Mutational analysis of a minibinder against VirS

The target was the HTH-type transcriptional regulator VirS.

Target sequence: MKGLVRSASLTHYAEIARSLNVDPLQQLRLVGLDPRCLLQPDLKIPVEAAARLLDSSARAAGVEDFGLRLAESRNASNLGPLALLWREPTLRAALVALKEFLYLHNQGLVLDIEESGGVVVLRLELVTVCQLSVRQSVELAVAVTYRLLKSLLGNHWHPSVVCFRHCAPRDDSRHHRVLGTSLQFNCLMDGIICRSSDLDRALPSADPEMARHVNQYLNSIRDDSRATLLGQVHQMIWTLLPTGRCSVEQVAAHLGRDRRTLHRQLTREGETFSSLLDQVRTELATRYLANPHHPLSEIAGVLGFSELSAFSRWFSRLFECSPSSWRTRSSPSAASKQPAQLFRTSA

Starting minibinder sequence: MKERRRRIEEKIFNLLLNQIDANKEGEFDDEESKKKFDKLKRKVKRHIKRLSKRVLRFLIILLKVLKAQHPALKEDVEELIDFLRKAARKKQQ

The predicted pose of the binder on its target:
Amino acid sequence: MKGLVRSASLTHYAEIARSLNVDPLQQLRLVGLDPRCLLQPDLKIPVEAAARLLDSSARAAGVEDFGLRLAESRNASNLGPLALLWREPTLRAALVALKEFLYLHNQGLVLDIEESGGVVVLRLELVTVCQLSVRQSVELAVAVTYRLLKSLLGNHWHPSVVCFRHCAPRDDSRHHRVLGTSLQFNCLMDGIICRSSDLDRALPSADPEMARHVNQYLNSIRDDSRATLLGQVHQMIWTLLPTGRCSVEQVAAHLGRDRRTLHRQLTREGETFSSLLDQVRTELATRYLANPHHPLSEIAGVLGFSELSAFSRWFSRLFECSPSSWRTRSSPSAASKQPAQLFRTSA
Amino acid sequence: MKERRRRIEEKIFNLLLNQIDANKEGEFDDEESKKKFDKLKRKVKRHIKRLSKRVLRFLIILLKVLKAQHPALKEDVEELIDFLRKAARKKQQ
């Protein structure tokens, strides 16, 4: 199963739910989560189940700030081994490393760092296959990042703006209290904008020798996972493709490699970036098509096609029918078909 | 040439960010704010053809912050945002 997050993402969930007169065990049952995920921080749970839990709990409580309440309850240790990245010499180095290793914590959460003209955009995206409301999970992720930046840069520091794609809540008082007065809704992205010079500040906890050991340790955790290079690339394409920012350069960056090195390594394994991209597109296409309400043009966009006709030609070549014909033959009761397993067995 | 474009972008963002930061620390002097914004607007319009679509999007996000901080500038800021949106649509790649 892809798209897992550490159960630490639910730290203090039960306390917050109870404080709002929401039964946490009932909510966990509703989304199919084992209650042990509240007791053990390193269990792996589905990102979509965690997102549904926060959404359902916010609705049951009648609040729009459930994710922020969780963010306020936490400290840096919640990130587990990733908290050791604060030993890097600068915030920039720590964030670059965080981008590389974030998937060890949350496989559905993508951090991008864009820089232009002395402005840095820290873009956070939560990637899901099914259509569901992610606003509470996104607010949690952005608020955790914001609070981390405050703790590292000092209580007097503020970003230039905090942005959300979703609309403002009816009562935004907690949003302003937690995230400051420079908060914008209905934006083109979720994230934080700050000055490039903020990222170049030395971290008070910097320890270059420890930072080297931390990076070695995090790499060893990555190598000890059961994922091969092909599996890691496949997972990264799965995560990045719906964001519209999937390229061989981006996948390589998230794996701590440059493009040329990744290409050589894939070739040794008998694959190319393009062949793995097709495998992921095939798997996602059938899952997106299982939702009859999902417009074909949106599916094409999420799969990285510039237009619907390109998606239709690609799909027809591989499935020998149009996407619309596939959806018609694949009734809701037959939506569980998994043709991606057929394509993966050729290796 | 690429270095000069980066310096132009940096100057534009510095003007905008400095105005946003000044509001967080201080009071609103409507005439001073108007003067600073007019300088920003002239610089943006002068260099509009050299600004990438990404820079235009960043500017729009930050201008919305300025609009919220300075009600007296609301119409002027909205005019610049509309100008940037039109310029961004013309820059199809």

All structures and binding effects described here were computed, and experiments would be needed to confirm them.

Mutant 1. Binder Leu17, in helix 1, was changed to Asp. The leucine had rested against target Arg195. The mutation was predicted to impair binding, and the starting sequence remained the working design. No reliable binding pose emerged. Although aspartate could in principle pair with arginine, this position probably depended on nonpolar contact, which a short, charged side chain supplies poorly.

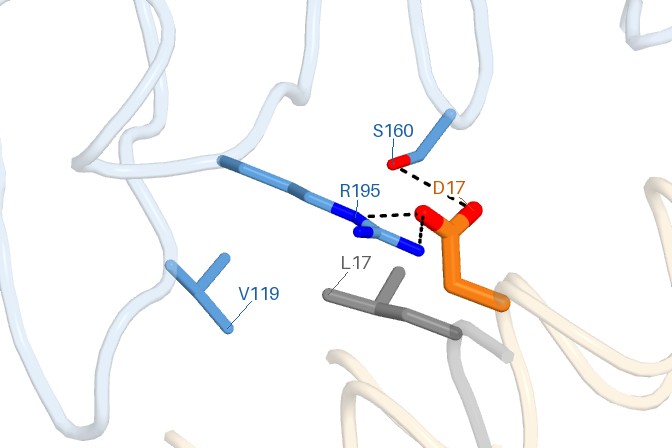
Binder Leu17 to Asp near target Val119, Ser160 and Arg195, with the old side chain in gray, the new one in orange and target residues in blue. In every panel, a dashed line is a polar contact in that particular model; the text counts only contacts that most of the models share.

Mutant 2. Two helix 1 mutations were combined, Glu9 to Gly and Leu17 to Ile. Glu9 had only grazed target Ser116 and Gly117, while Leu17 lay against target Arg195. Predicted binding was greatly reduced, and neither mutation was kept. The binder could not be placed with confidence. Glycine loosens helices, and isoleucine, though as hydrophobic as leucine, branches closer to the backbone and fills space differently. Either could have been responsible.

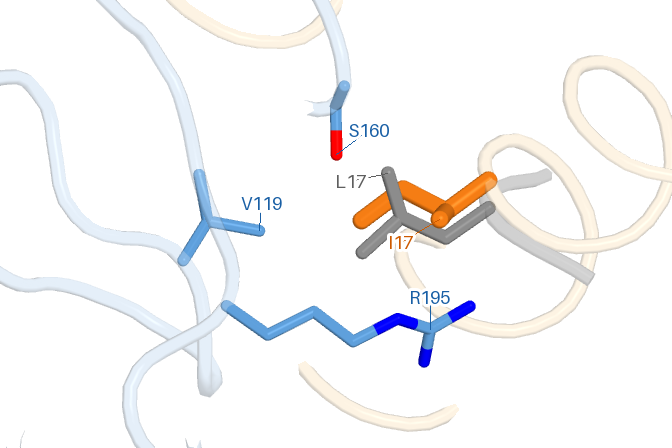
Binder Leu17 to Ile, shown with target Val119, Ser160 and Arg195.

Mutant 3. In helix 1, Glu9 was changed to Arg and Asn18 to Leu. The glutamate had been marginally in contact with target Ser116 and Gly117, and the asparagine had hydrogen-bonded to target Arg195. The pair strongly underperformed in silico and was discarded. The modelled pose was again uncertain. Leucine's side chain cannot accept a hydrogen bond from arginine, a plausible cause, but the charge reversal at binder position 9 may also have mattered.

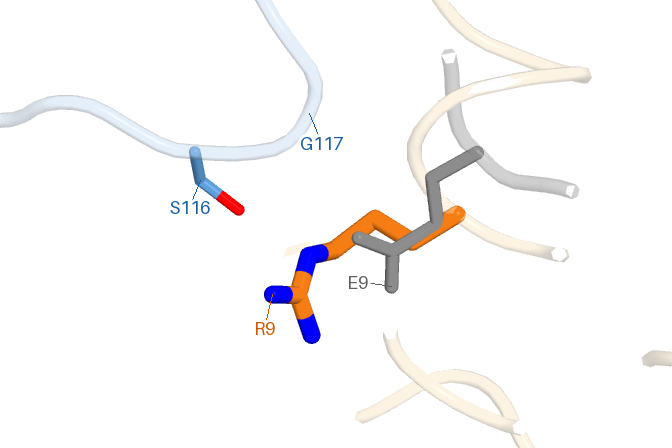
Binder Glu9 to Arg, shown with target Ser116 and Gly117.

Mutant 4. Val65 to Thr, in helix 3, was paired with Gln92 to Leu, in the binder's C-terminal tail. Val65 had contacted target Val161 and Gln184, whereas Gln92 had no persistent partner. This combination was computed to be highly favorable and became the working design. Thr65 formed a hydrogen bond to target Gln184, and Leu92 remained free of stable target contacts. Threonine keeps valine's shape while adding a hydroxyl, which may suit a spot bordered by both nonpolar and polar residues, although the two mutations were not tested separately.

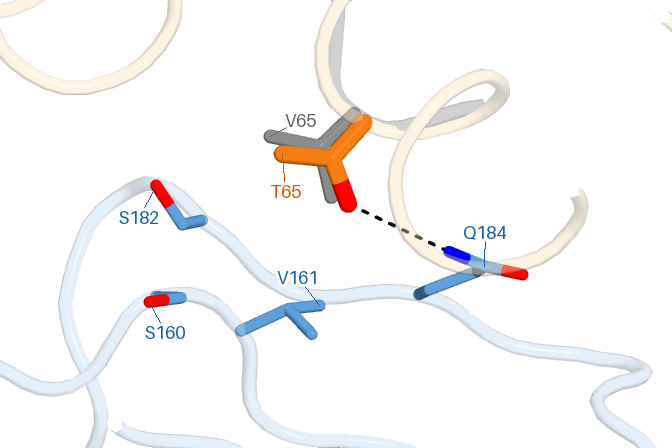
Binder Val65 to Thr, shown with target Ser160, Val161, Ser182 and Gln184.

Mutant 5. Arg6 to Gln and Lys24 to Arg were introduced in helix 1. Arg6 had made no lasting target contact. Lys24 had lain against target His158 and hydrogen-bonded to it, to Ser182 and to the backbone of Pro159. Predicted binding was improved, and both mutations were carried forward. Arg24 kept the bond to target Ser182 and leaned on Thr181, while Gln6 stayed off the interface. Elsewhere, binder Arg54 came near the like-charged target Arg245. These contacts did not readily explain the gain.

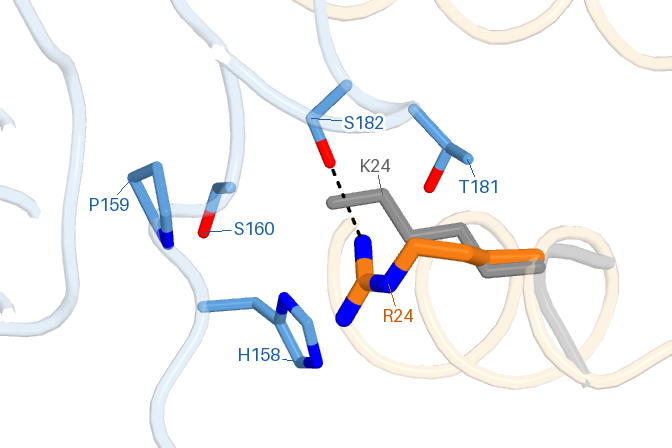
Binder Lys24 to Arg, with the old binder superimposed on the new pose, near target His158, Pro159, Thr181 and Ser182.

Mutant 6. Helix 3 received Arg54 to Asp and Ala68 to Leu. Arg54 had formed a salt bridge with target Glu114, touched Ser116 and sat close to Arg245. Ala68 had just reached target Gln184. Predicted binding was essentially unchanged, so the working design was retained. Asp54 formed a salt bridge with target Arg245, and Leu68 settled against target Gln184 and Asn186. Binder Lys64 gained hydrogen bonds to target His294 and the Asn186 backbone, but binder Arg24 lost its bond to target Ser182. With both charges nearby, position 54 may have simply exchanged partners.

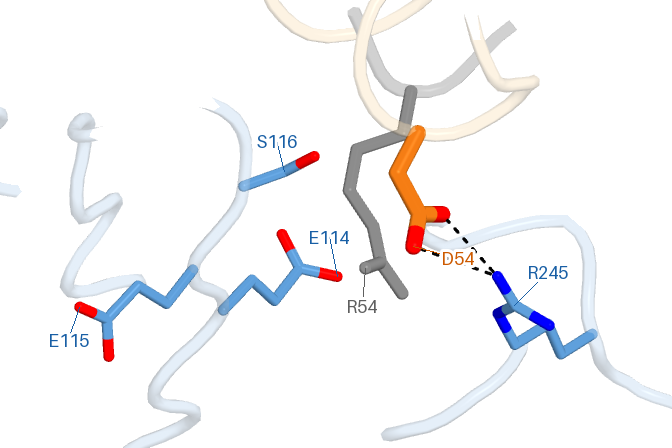
Binder Arg54 to Asp, shown with target Glu114, Ser116 and Arg245.

Mutant 7. Asn18 was changed to Asp, and Thr65 was returned to Val. In the working design, Asn18 hydrogen-bonded to target Arg195 and Thr65 rested on target Val161. The mutant underperformed in silico and was set aside. Asp18 formed a salt bridge with target Arg195, and Val65 contacted target Val161 and Gln184. However, binder Arg54 lost its salt bridge with target Glu114, and binder Arg57 left target Thr243. The result was consistent with a preference for threonine at position 65, though a cost from Asp18 could not be excluded.

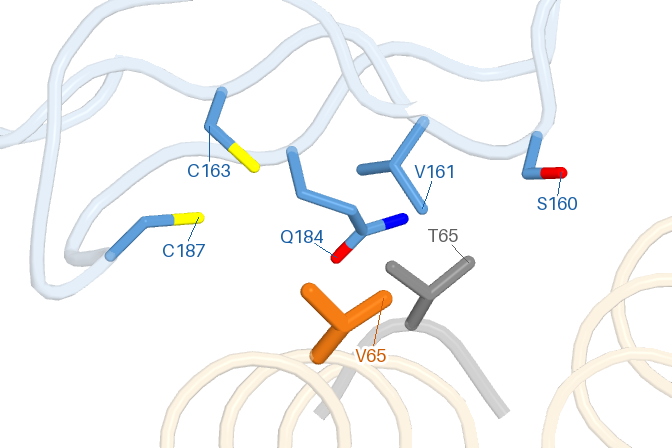
Binder Thr65 to Val, shown with target Val161, Cys163, Gln184 and Cys187.

Mutant 8. Arg24 to Gly, in helix 1, was combined with Leu62 to Phe, in helix 3. Arg24 had touched target Thr181 and hydrogen-bonded to Ser182, and Leu62 had packed against target Ile193. The mutations were predicted to impair binding severely and were not adopted. No dependable pose was obtained. Glycine removed a polar side chain and may have weakened the helix, while phenylalanine may have been too bulky against the target's sheet.

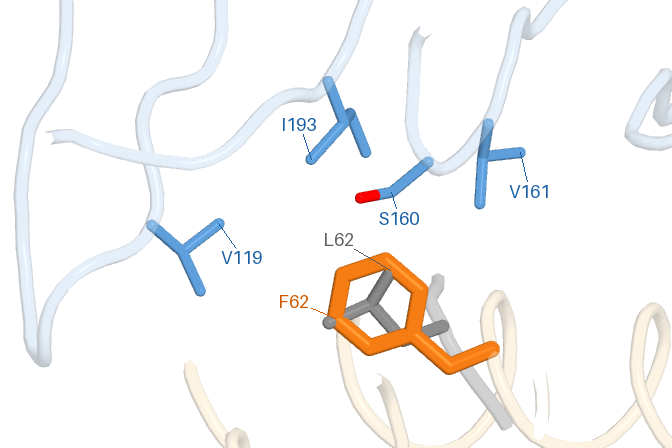
Binder Leu62 to Phe, shown with target Val119, Ser160, Val161 and Ile193.

Mutant 9. Arg85, in helix 4, was changed to Lys. The arginine had lain along target Glu298 and formed a salt bridge with it. The mutation was computed to be unfavorable, and Arg85 was retained. Lys85 held no consistent target contact. Binder Ile61 and Thr65 gained hydrogen bonds to target Gln184, the former through its backbone, but binder Arg54 lost target Glu114 and Ser116, and binder Arg57 lost target Thr243. Positive charge alone appeared insufficient, perhaps because the glutamate was better held by arginine's longer reach and broad guanidinium group.

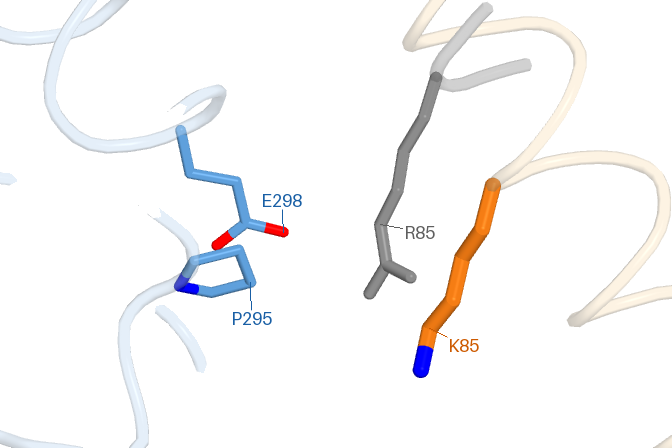
Binder Arg85 to Lys, shown with target Pro295 and Glu298.

Mutant 10. Ile20 to His, in helix 1, was tested together with Arg85 to Lys. Ile20 had brushed target Ser160, and Arg85 had paired with target Glu298. Predicted binding was sharply reduced, and both mutations were dropped. His20 made only slight contact with target Ser182, and Lys85 again lacked a stable partner. Because the loss exceeded that of Lys85 alone, histidine probably added a penalty, which its sparse contacts did not explain.

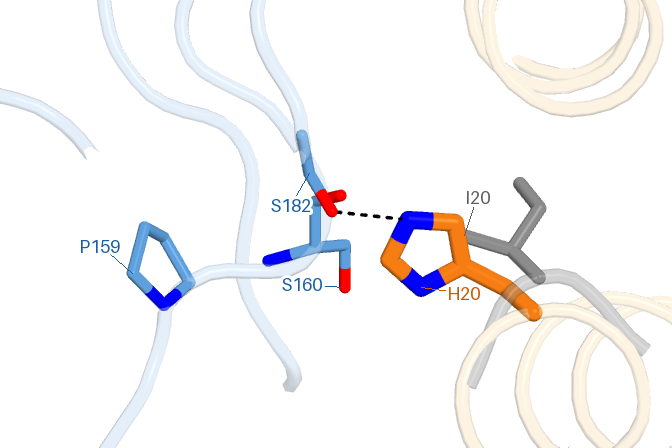
Binder Ile20 to His, shown with target Pro159, Ser160 and Ser182.

Mutant 11. Glu9 to Arg was paired with Leu17 to Pro. At this stage Glu9 hydrogen-bonded to target Ser116, and Leu17 packed against target Val119 and Arg195. The pair was computed to be highly unfavorable, leaving the working design as it was. The binder shifted on the target, and Arg9 only skimmed target Ser116 and Gly117. Pro17 touched target Arg195 and hydrogen-bonded to it through the backbone, but lost Val119. Proline probably distorted helix 1, although the lost hydrogen bond at position 9 may have contributed.

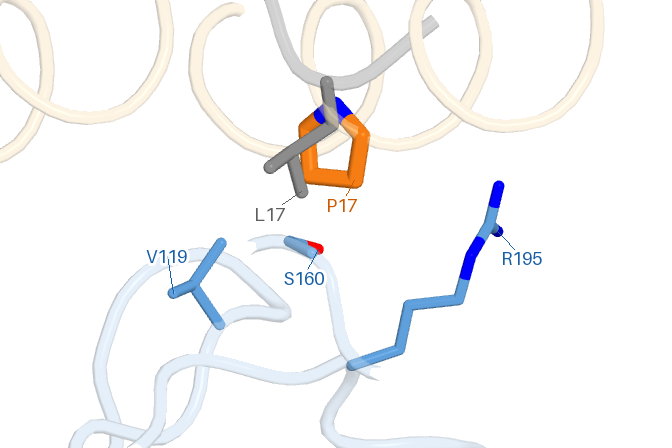
Binder Leu17 to Pro, shown with target Val119, Ser160 and Arg195.

Mutant 12. The binder's last residue, Gln93, was changed to Val. It had made glancing contact with target Gly244. Predicted binding was about the same, and the mutation was not kept. Val93 had no regular target contact, while binder Ile61 picked up target Leu188. This terminal position probably contributed little.

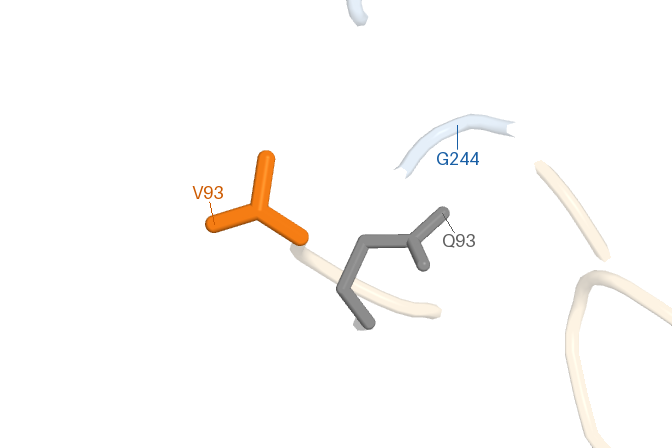
Binder Gln93 to Val, shown with target Gly244.

Mutant 13. Phe58, in helix 3, was changed to Ile. Its ring had covered target Glu114, Val119 and Val121. The mutant outperformed the working design in silico and replaced it. Of those partners, Ile58 kept only Val121. The backbone of binder Leu17 gained a hydrogen bond to target Arg195, and binder Arg24 reached target His158 and the Pro159 backbone. Binder Arg57 lost target Glu114 and Thr243, and binder Arg54 left target Ser116. The smaller side chain may have allowed helix 1 to seat better against the target's strands.

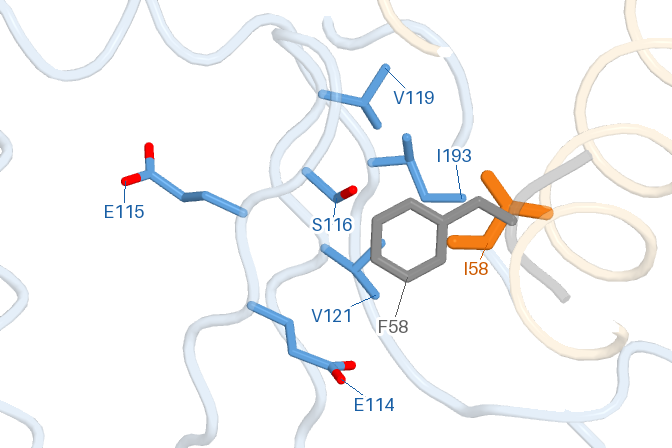
Binder Phe58 to Ile, shown with target Glu114, Ser116, Val119, Val121 and Ile193.

Mutant 14. Glu10 to Lys, in helix 1, was combined with Arg57 to Leu, in helix 3. Glu10 had rested on target Gly117, and Arg57 had lightly touched target Pro242, Gly301 and Val302. The pair was predicted to improve binding, and both mutations entered the working design. Lys10 still lay on target Gly117, Leu57 grazed target Leu188, and binder Arg54 gained a hydrogen bond to the backbone of target Pro242. Removing a loosely engaged arginine from a largely nonpolar patch may have let Arg54 settle, but neither mutation was assessed alone.

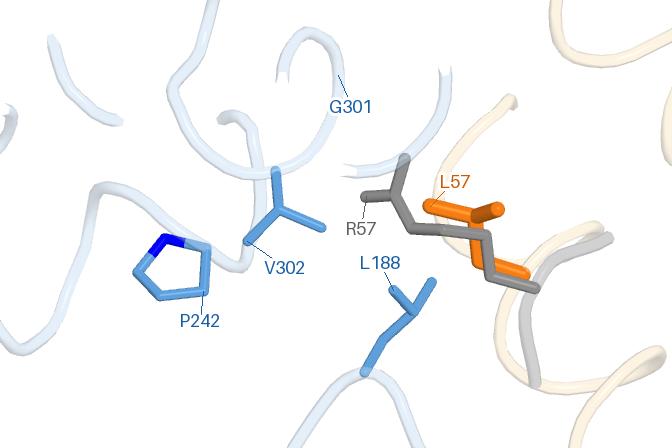
Binder Arg57 to Leu, shown with target Leu188, Pro242, Gly301 and Val302.

Mutant 14 was the best design overall, with a confidently modelled interface and much better predicted binding than the start. It carried Arg6 to Gln, Glu10 to Lys, Lys24 to Arg, Arg57 to Leu, Phe58 to Ile, Val65 to Thr and Gln92 to Leu.

Final sequence: MKERRQRIEKKIFNLLLNQIDANREGEFDDEESKKKFDKLKRKVKRHIKRLSKRVLLILIILLKTLKAQHPALKEDVEELIDFLRKAARKKLQ

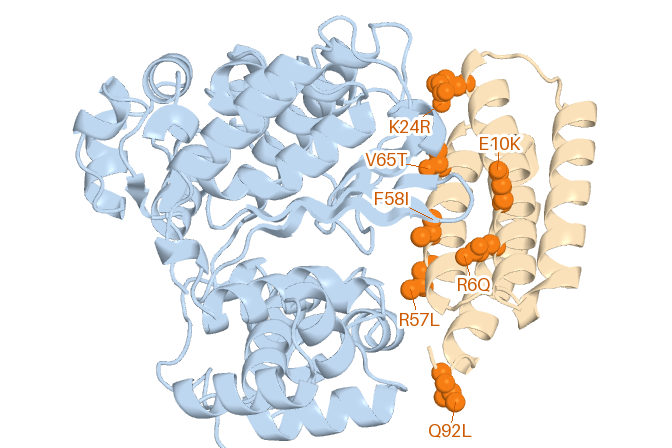
The final complex, with the target in pale blue, the binder in pale orange and side chains that differ from the start as orange spheres.

Overall, the predictions favored a hydrophobic face, formed by binder Phe13, Leu17, Ile58, Ile61 and Leu62, against target Val119, Val121 and Ile193 and the side chain of Arg195. Leucine was preferred at position 17, and isoleucine over phenylalanine at 58. Around this face, the best model placed binder Asn18 and Asp21 at target Arg195, binder Glu9 at target Ser116, binder Arg24 at target His158, binder Arg54 at target Glu114 and binder Arg85 at target Glu298. Threonine at binder position 65 accompanied the largest predicted gain, though its bond to target Gln184 did not persist in every model. The predictions argued against Asp17 and Lys85, and probably His20. Less certainly, since they were tested only in pairs, they also disfavored glycine or proline in helix 1, Arg9, Ile17, Leu18 and an aromatic ring at binder position 62.